Mutating an antibody Fv against a CPXCG motif-containing protein

An isoleucine on a helix near the target's C terminus sits where all three VH loops of the starting antibody meet. The target is a CPXCG motif-containing cysteine-rich protein from Pseudomonadota, possibly just one domain of it. Every structure and binding outcome here is a model's prediction, and none comes from an experiment.

Target sequence: MATTIENYFQPGWRDQLHTCAACEWKGSSRAMVMELDEDATEYDCPVCENPMLVVLHPDLAQVRAAAAEGNAEAQEQLDIVASAPRPE

Starting Fv: VH: EVQLVESGGGLVQPDGSLRLSCAVSGYKNILYSYDNWIRQTPGKGLEWVASVRLNGDAYYNPSVKGRITISRDGSKNTFYLQMNSLRAEDTAVYYCAKSAYIDFLNLLVVWGQGTLVTVSS VL: DIQLTQSPSSLSASVGDRVTITCRASKSLDSNGLSYLNWYQQKPGRAPKLLIYAASGRQSGVPSRFSGSGSGTHFTLTISSLQPEDFATYYCQQELSLPWTFGQGTKVEIK

Backbone model:
Amino acid sequence: MATTIENYFQPGWRDQLHTCAACEWKGSSRAMVMELDEDATEYDCPVCENPMLVVLHPDLAQVRAAAAEGNAEAQEQLDIVASAPRPE
Amino acid sequence: EVQLVESGGGLVQPDGSLRLSCAVSGYKNILYSYDNWIRQTPGKGLEWVASVRLNGDAYYNPSVKGRITISRDGSKNTFYLQMNSLRAEDTAVYYCAKSAYIDFLNLLVVWGQGTLVTVSS
Amino acid sequence: DIQLTQSPSSLSASVGDRVTITCRASKSLDSNGLSYLNWYQQKPGRAPKLLIYAASGRQSGVPSRFSGSGSGTHFTLTISSLQPEDFATYYCQQELSLPWTFGQGTKVEIK
Repeated sequence: MATTIENYFQPGWRDQLHTCAACEWKGSSRAMVMELDEDATEYDCPVCENPMLVVLHPDLAQVRAAAAEGNAEAQEQLDIVASAPRPE
Repeated sequence: EVQLVESGGGLVQPDGSLRLSCAVSGYKNILYSYDNWIRQTPGKGLEWVASVRLNGDAYYNPSVKGRITISRDGSKNTFYLQMNSLRAEDTAVYYCAKSAYIDFLNLLVVWGQGTLVTVSS
Repeated sequence: DIQLTQSPSSLSASVGDRVTITCRASKSLDSNGLSYLNWYQQKPGRAPKLLIYAASGRQSGVPSRFSGSGSGTHFTLTISSLQPEDFATYYCQQELSLPWTFGQGTKVEIK
């Protein structure tokens, strides 16, 4: 069963080592296969393609909160989308 | 799914102007927040031309500085490349592309089919 | 500007061969624990298609025979067992800093 990360901005999840339940490959998400879906990113074992992580994408509220706490990725994401303070 | 269709290419004389359009469909979430133009020639290969963020901030390759403007019209799901003072070296296939911002990356995940711009000398 | 140099510029190979393409950057592409180097495949008359992101991440729908590695200024794309549909031109691309730049391309042809 894949591990779910519900807080995209949770520190350290990209560096955690995981062991593939199917083939015992070890590594972090940086070495996994990324499948970008609409609401989440799935990371699969690079050897056997077994799903290992599912990382939920942030919504705007999570981006704002993480940016306010100084998260650099969240600050950049907010800058990319936020200049329309007048959209109705 | 997100789809992109370029239009507006064609033959133009040196020092002329041309406006390229990219129609976007299937636009769904915060991750598809950049609009891009990339061009390709046999001599220079792939070259990034310009990008615009959802917030309206625009960025340009210095090689096109002052002659090219990228813009977007969110109400029409369309973005544009206005090209002025065209030169022979601007002859290329122009691709529009959407990028997703994730994990500090700007991933060019969806591309149009390309439109040919020819500047006759 | 960051210059990317690919080698070889072209190669001929047979189905089943292992193919390795190198991309060298004029400065390190490492930042934030990532290497800002992507790989694209392009077939004639088509737009480029993203294969590998951040040096080693594989895009969904990309066969497992494609792998990327490297860091700093030296990167490789490997096709472990070349298939007929893999005959194409391959480009590296950096997104560390503007202007984003591409390598010159490596054309992989049938022997």

Numbering is sequential along each chain. Antibody residues carry a VH or VL label, and all others belong to the target. At the start, VH surrounds Ile80 and reaches Glu38 and Arg14, while VL lies along the strand containing Met34. Each round mutates the best design so far and is compared with it.

Round 1. VH Asn55 to Asp with VH Tyr101 to Phe is predicted to be deleterious. In CDR-H2, VH Asn55 hydrogen-bonds to the backbone of Asp79 and Ile80, while VH Tyr101 in CDR-H3 rests against Glu76 and Ile80. The mutant has no reliable placement. A carboxylate beside Asp79 could be repelled, but the two effects cannot be separated.

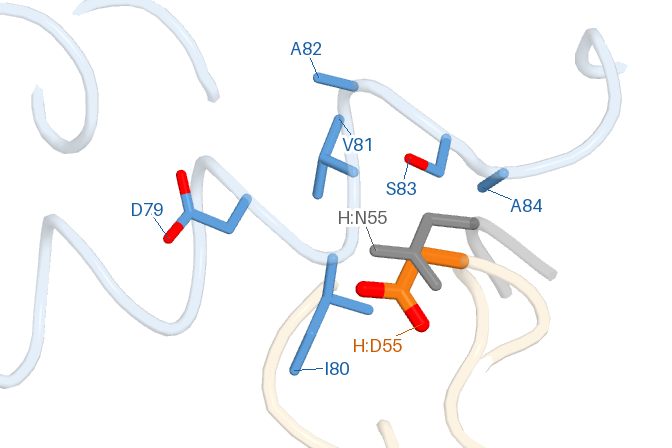
VH Asn55 to Asp near Asp79, Ile80 and Val81, with the old side chain gray, the new one orange and target residues blue. Each close-up shows one of several predicted models, with close polar atoms joined by dashes; the text goes by what most predictions agree on, which may be fewer bonds.

Round 2. VH Tyr101 to Phe with VH Leu107 to Gly gives a large predicted loss. VH Leu107, also in CDR-H3, only grazes Met34, and the model cannot dock the mutant with confidence. Glycine might loosen the loop, though neither mutation is isolated.

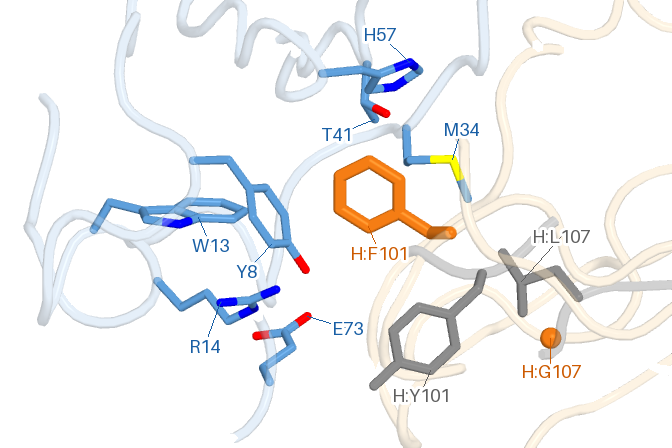
VH Tyr101 to Phe and VH Leu107 to Gly, with Tyr8, Met34 and Glu73 among the residues shown.

Round 3. VH Ile102 to Pro is far inferior by the score. The isoleucine lies against Tyr8, and with proline the binding geometry becomes uncertain. Proline removes a backbone NH and restricts torsion angles, which may distort CDR-H3.

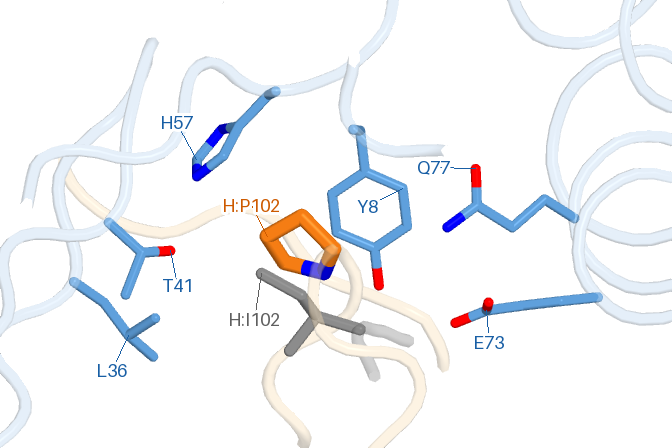
VH Ile102 to Pro, shown with Tyr8, Leu36 and Thr41.

Round 4. VH Arg53 to Tyr is predicted to be strongly deleterious. This CDR-H2 arginine forms a salt bridge with Glu76 and leans on Ile80, whereas the mutant finds no convincing pose. A neutral ring probably suits this acidic helix less than a flexible, positive side chain.

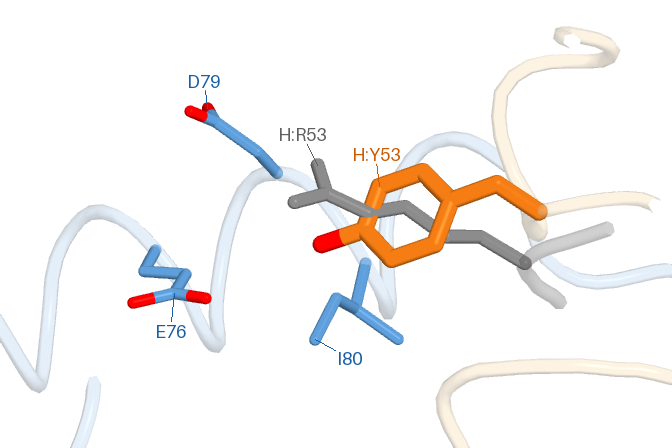
VH Arg53 to Tyr beside Glu76, Asp79 and Ile80.

Round 5. Changing both VH Tyr101 and VH Ile102 to Val brings a large predicted loss. The originals cover Glu76, Ile80 and Tyr8, and no dependable complex emerges without them. Two shorter side chains may leave the interface underfilled, but either could be responsible.

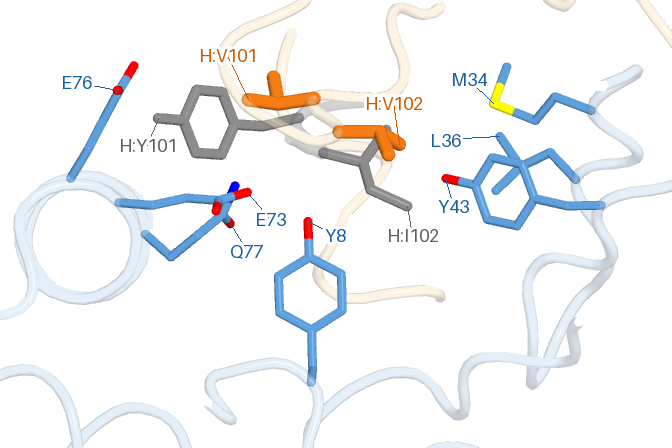
VH Tyr101 to Val and VH Ile102 to Val, with Tyr8, Glu76 and Gln77 among the residues shown.

Round 6. VH Gly56 to Asn is predicted to be beneficial and is carried forward. Neither side of this CDR-H2 swap has a steady target contact, so the effect is presumably indirect, perhaps through loop shape. Elsewhere, VH Tyr32 reaches Leu36, VH Tyr101 reaches Glu73, and VH Asp103 gains a salt bridge with Arg30. VH Ile102 and VH Asp103 both let go of Tyr8.

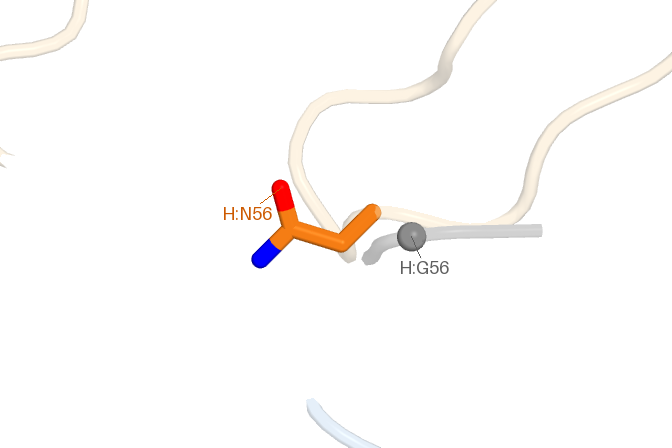
VH Gly56 to Asn, with no target residue near enough to draw.

Round 7. With VH Asn55 to Gln, the predicted loss is large. The asparagine now hydrogen-bonds to the backbone of Asp79, Ile80 and Ala82, and the mutant cannot be placed reliably. Glutamine keeps the amide but adds a carbon, suggesting that reach matters at this helix end as well as chemistry.

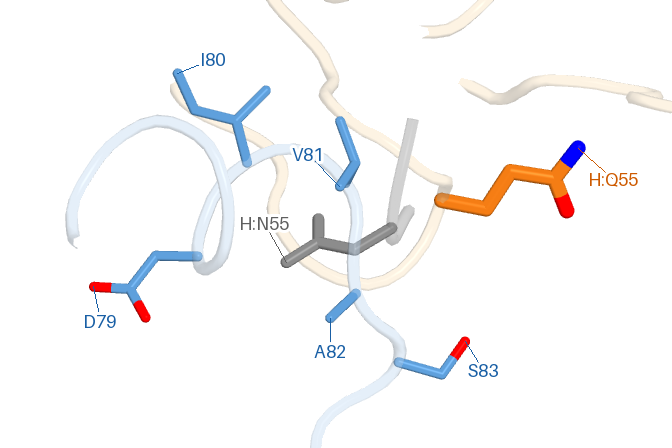
VH Asn55 to Gln, overlaid on the earlier pose beside Asp79, Ile80 and Ala82.

Round 8. VH Arg53 to Leu scores as far inferior. Leucine keeps the Ile80 contact but loses the Glu76 salt bridge, and a new hydrogen bond from VH Tyr101 to Glu76 does not make up the difference. Together with round 4, this suggests that hydrophobic bulk cannot replace the positive charge.

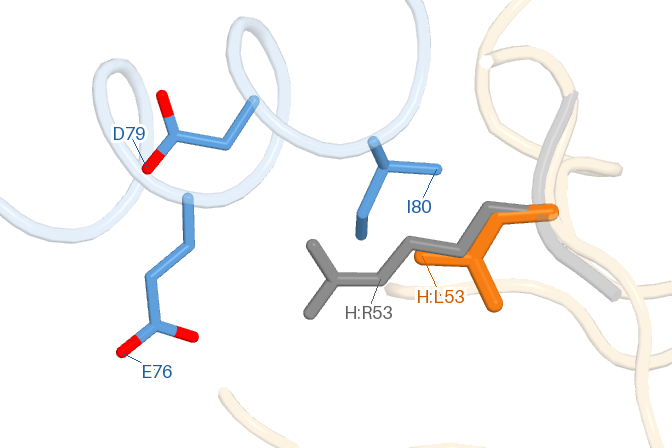
VH Arg53 to Leu near Glu76, Asp79 and Ile80.

Round 9. VH Tyr34 to Arg with VH Asp103 to Ala is predicted to be highly deleterious. VH Tyr34 in CDR-H1 has no steady contact at this stage, while VH Asp103 pairs with both Arg14 and Arg30, despite sitting near Glu73. The mutant's pose is unresolved. Losing those salt bridges is a plausible cause, though the added arginine may contribute.

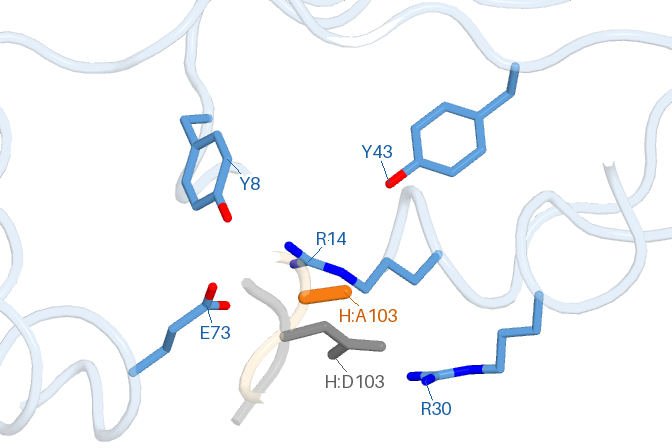
VH Asp103 to Ala, overlaid on the earlier pose near Arg14, Arg30 and Glu73.

Round 10. VH Tyr27 to Ile with VH Phe104 to Leu yields a predicted loss. The CDR-H1 tyrosine's contact with Glu38 disappears, and the CDR-H3 leucine touches only Glu73 where phenylalanine also covered Ala72. VH Ile30 loses Pro58, Leu60 and Gln77 too. Either ring may supply surface that its smaller replacement lacks.

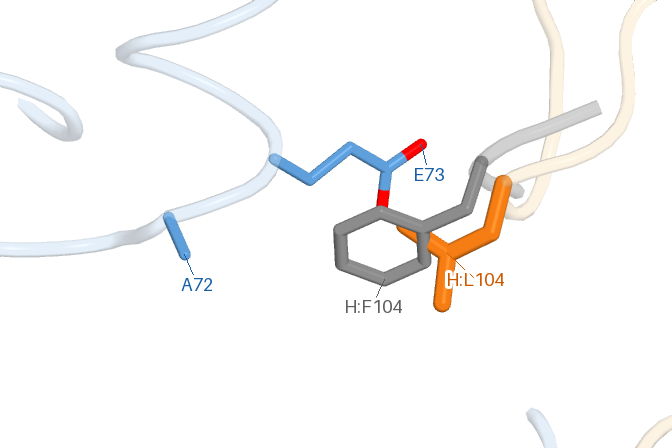
VH Phe104 to Leu next to Ala72 and Glu73.

Round 11. VH Ser33 to Pro is far inferior by the score. Both residues touch Ile80, but nearby VH Ile30 gives up Leu60 and its backbone hydrogen bond to Gln77, while gaining Val81. Proline may bend CDR-H1 away from its preferred fit.

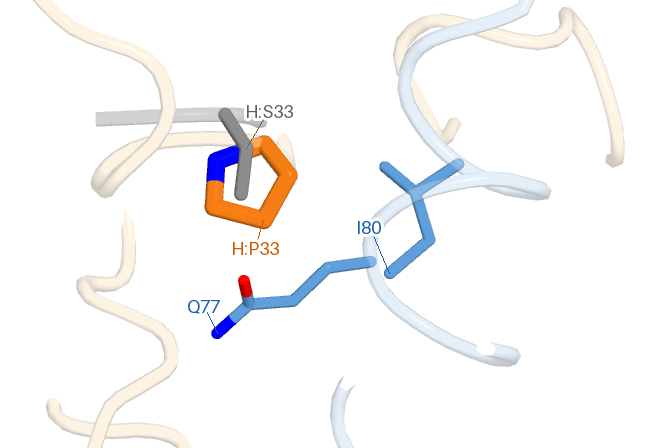
VH Ser33 to Pro beside Gln77 and Ile80.

Round 12. VH Asn29 to Ser produces a predicted gain and joins VH Asn56 in the best design so far. The asparagine hydrogen-bonds to the Glu38 backbone, whereas serine sits against His57 and hydrogen-bonds to it. VH Tyr32 also gains a bond to the Asp37 backbone, and VH Val109 meets Leu36. The shorter polar side chain may let CDR-H1 settle more comfortably.

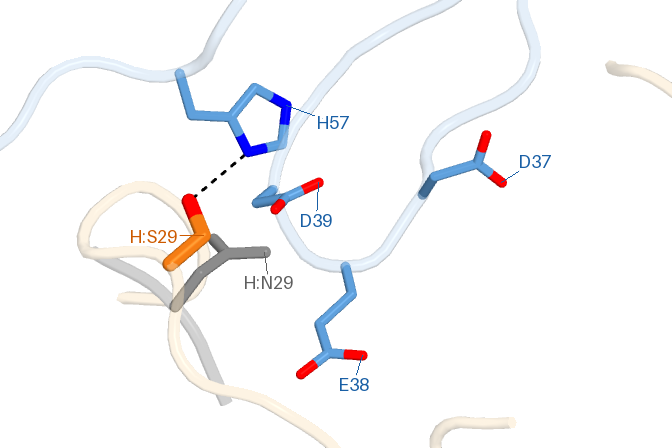
VH Asn29 to Ser among Asp37, Glu38, Asp39 and His57.

Round 13. VH Phe104 to Tyr with VL Gln59 to Ile is predicted to be deleterious. Tyrosine keeps Glu73 but loses Ala72. In CDR-L2, isoleucine settles against Met34, which glutamine only brushed. As in round 10, losing Ala72 accompanies a setback, but both rounds involve a second mutation.

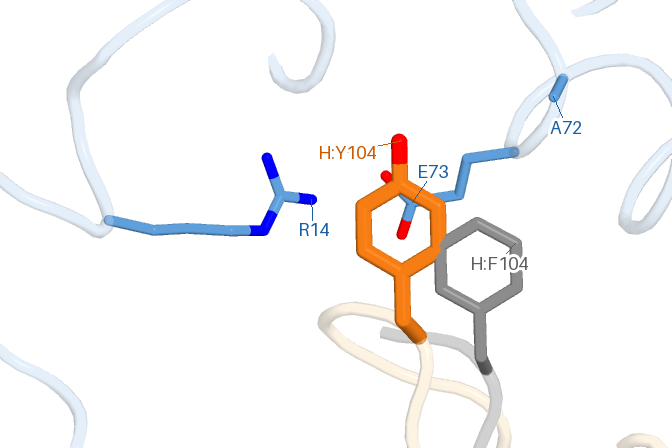
VH Phe104 to Tyr near Arg14, Ala72 and Glu73.

Round 14. A large predicted loss follows VL Tyr53 to Phe. This framework residue keeps its Met34 contact and even adds Leu36, so local packing does not explain the result. The hydroxyl may matter: the tyrosine hydrogen-bonds to the Met34 backbone in the starting model, though that bond is not evident in the best design so far.

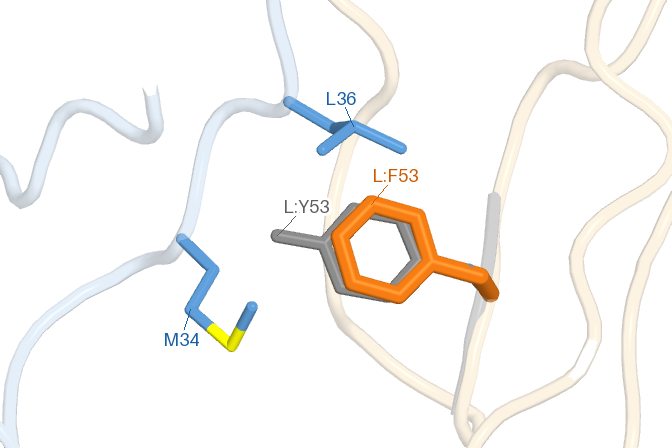
VL Tyr53 to Phe by Met34 and Leu36, with the old binder overlaid on the new pose.

Round 15. VH Ser29 to Val with VH Leu31 to Asn is far inferior by the score. Valine loses the His57 hydrogen bond and only skims Val81. Asparagine bonds to His57 and the Glu38 backbone, but gives up the leucine's packing against Tyr8, His57 and Pro58. Swapping the polar and nonpolar roles in CDR-H1 seems a poor trade, although the blame cannot be divided.

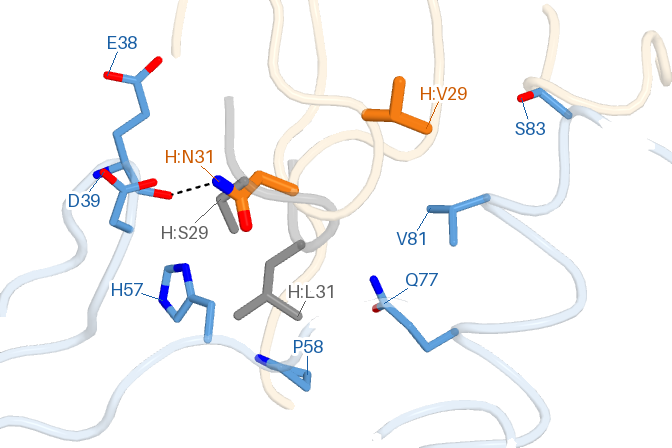
VH Ser29 to Val and VH Leu31 to Asn, shown with Glu38, His57, Pro58 and Val81.

Round 16. VH Leu54 to Gln with VH Tyr101 to Phe is predicted to be beneficial, and both are kept. Glutamine preserves the CDR-H2 contact with Val81. Phenylalanine retains packing against Glu76, Gln77 and Ile80 and adds Glu73, though the backbone hydrogen bond to Gln77 goes. Neither mutation can be credited alone, and the same phenylalanine appears in the losses of rounds 1 and 2, so context probably matters.

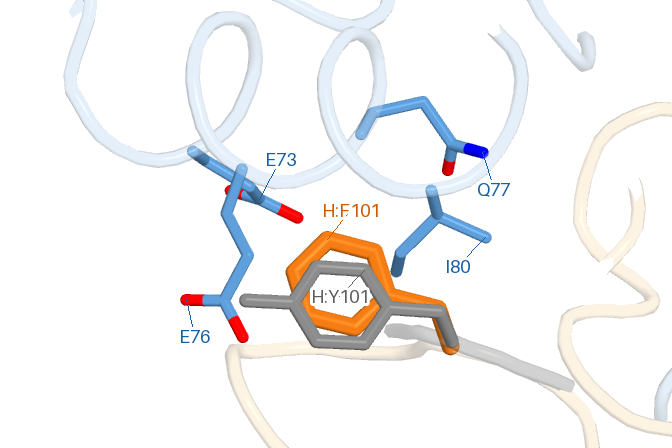
VH Tyr101 to Phe against Glu73, Glu76, Gln77 and Ile80.

The best design overall carries VH Ser29, VH Gln54, VH Asn56 and VH Phe101. It is far superior to the start by the score, and its interface is confidently modelled.

Final Fv: VH: EVQLVESGGGLVQPDGSLRLSCAVSGYKSILYSYDNWIRQTPGKGLEWVASVRQNNDAYYNPSVKGRITISRDGSKNTFYLQMNSLRAEDTAVYYCAKSAFIDFLNLLVVWGQGTLVTVSS VL: DIQLTQSPSSLSASVGDRVTITCRASKSLDSNGLSYLNWYQQKPGRAPKLLIYAASGRQSGVPSRFSGSGSGTHFTLTISSLQPEDFATYYCQQELSLPWTFGQGTKVEIK

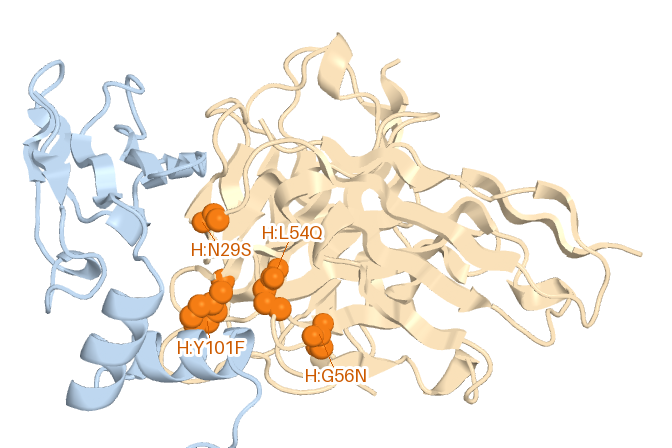
The final complex, with the target pale blue, the Fv pale orange and the mutated side chains as orange spheres.

For this target, the predictions favor enclosing Ile80 and its helix with an aromatic ring at VH 101, asparagine at VH 55 and arginine at VH 53, although the Glu76 salt bridge is absent from the final model. They also favor an acid at VH 103 facing Arg14 and Arg30, and phenylalanine at VH 104 over Ala72, with the caveat that both are tested only in paired mutations.

Around His57, the preferred arrangement is a small hydrogen-bonding residue at VH 29 beside hydrophobic VH Ile30 and VH Leu31. Asparagine at VH 56 appears to help without touching the target. Along Met34, VL Tyr53 is preferred with its hydroxyl intact, and VL Arg58 and VL Ser60 supply backbone hydrogen bonds. The predictions argue against proline at VH 33 or VH 102, a longer amide at VH 55, and neutral hydrophobic replacements at VH 53.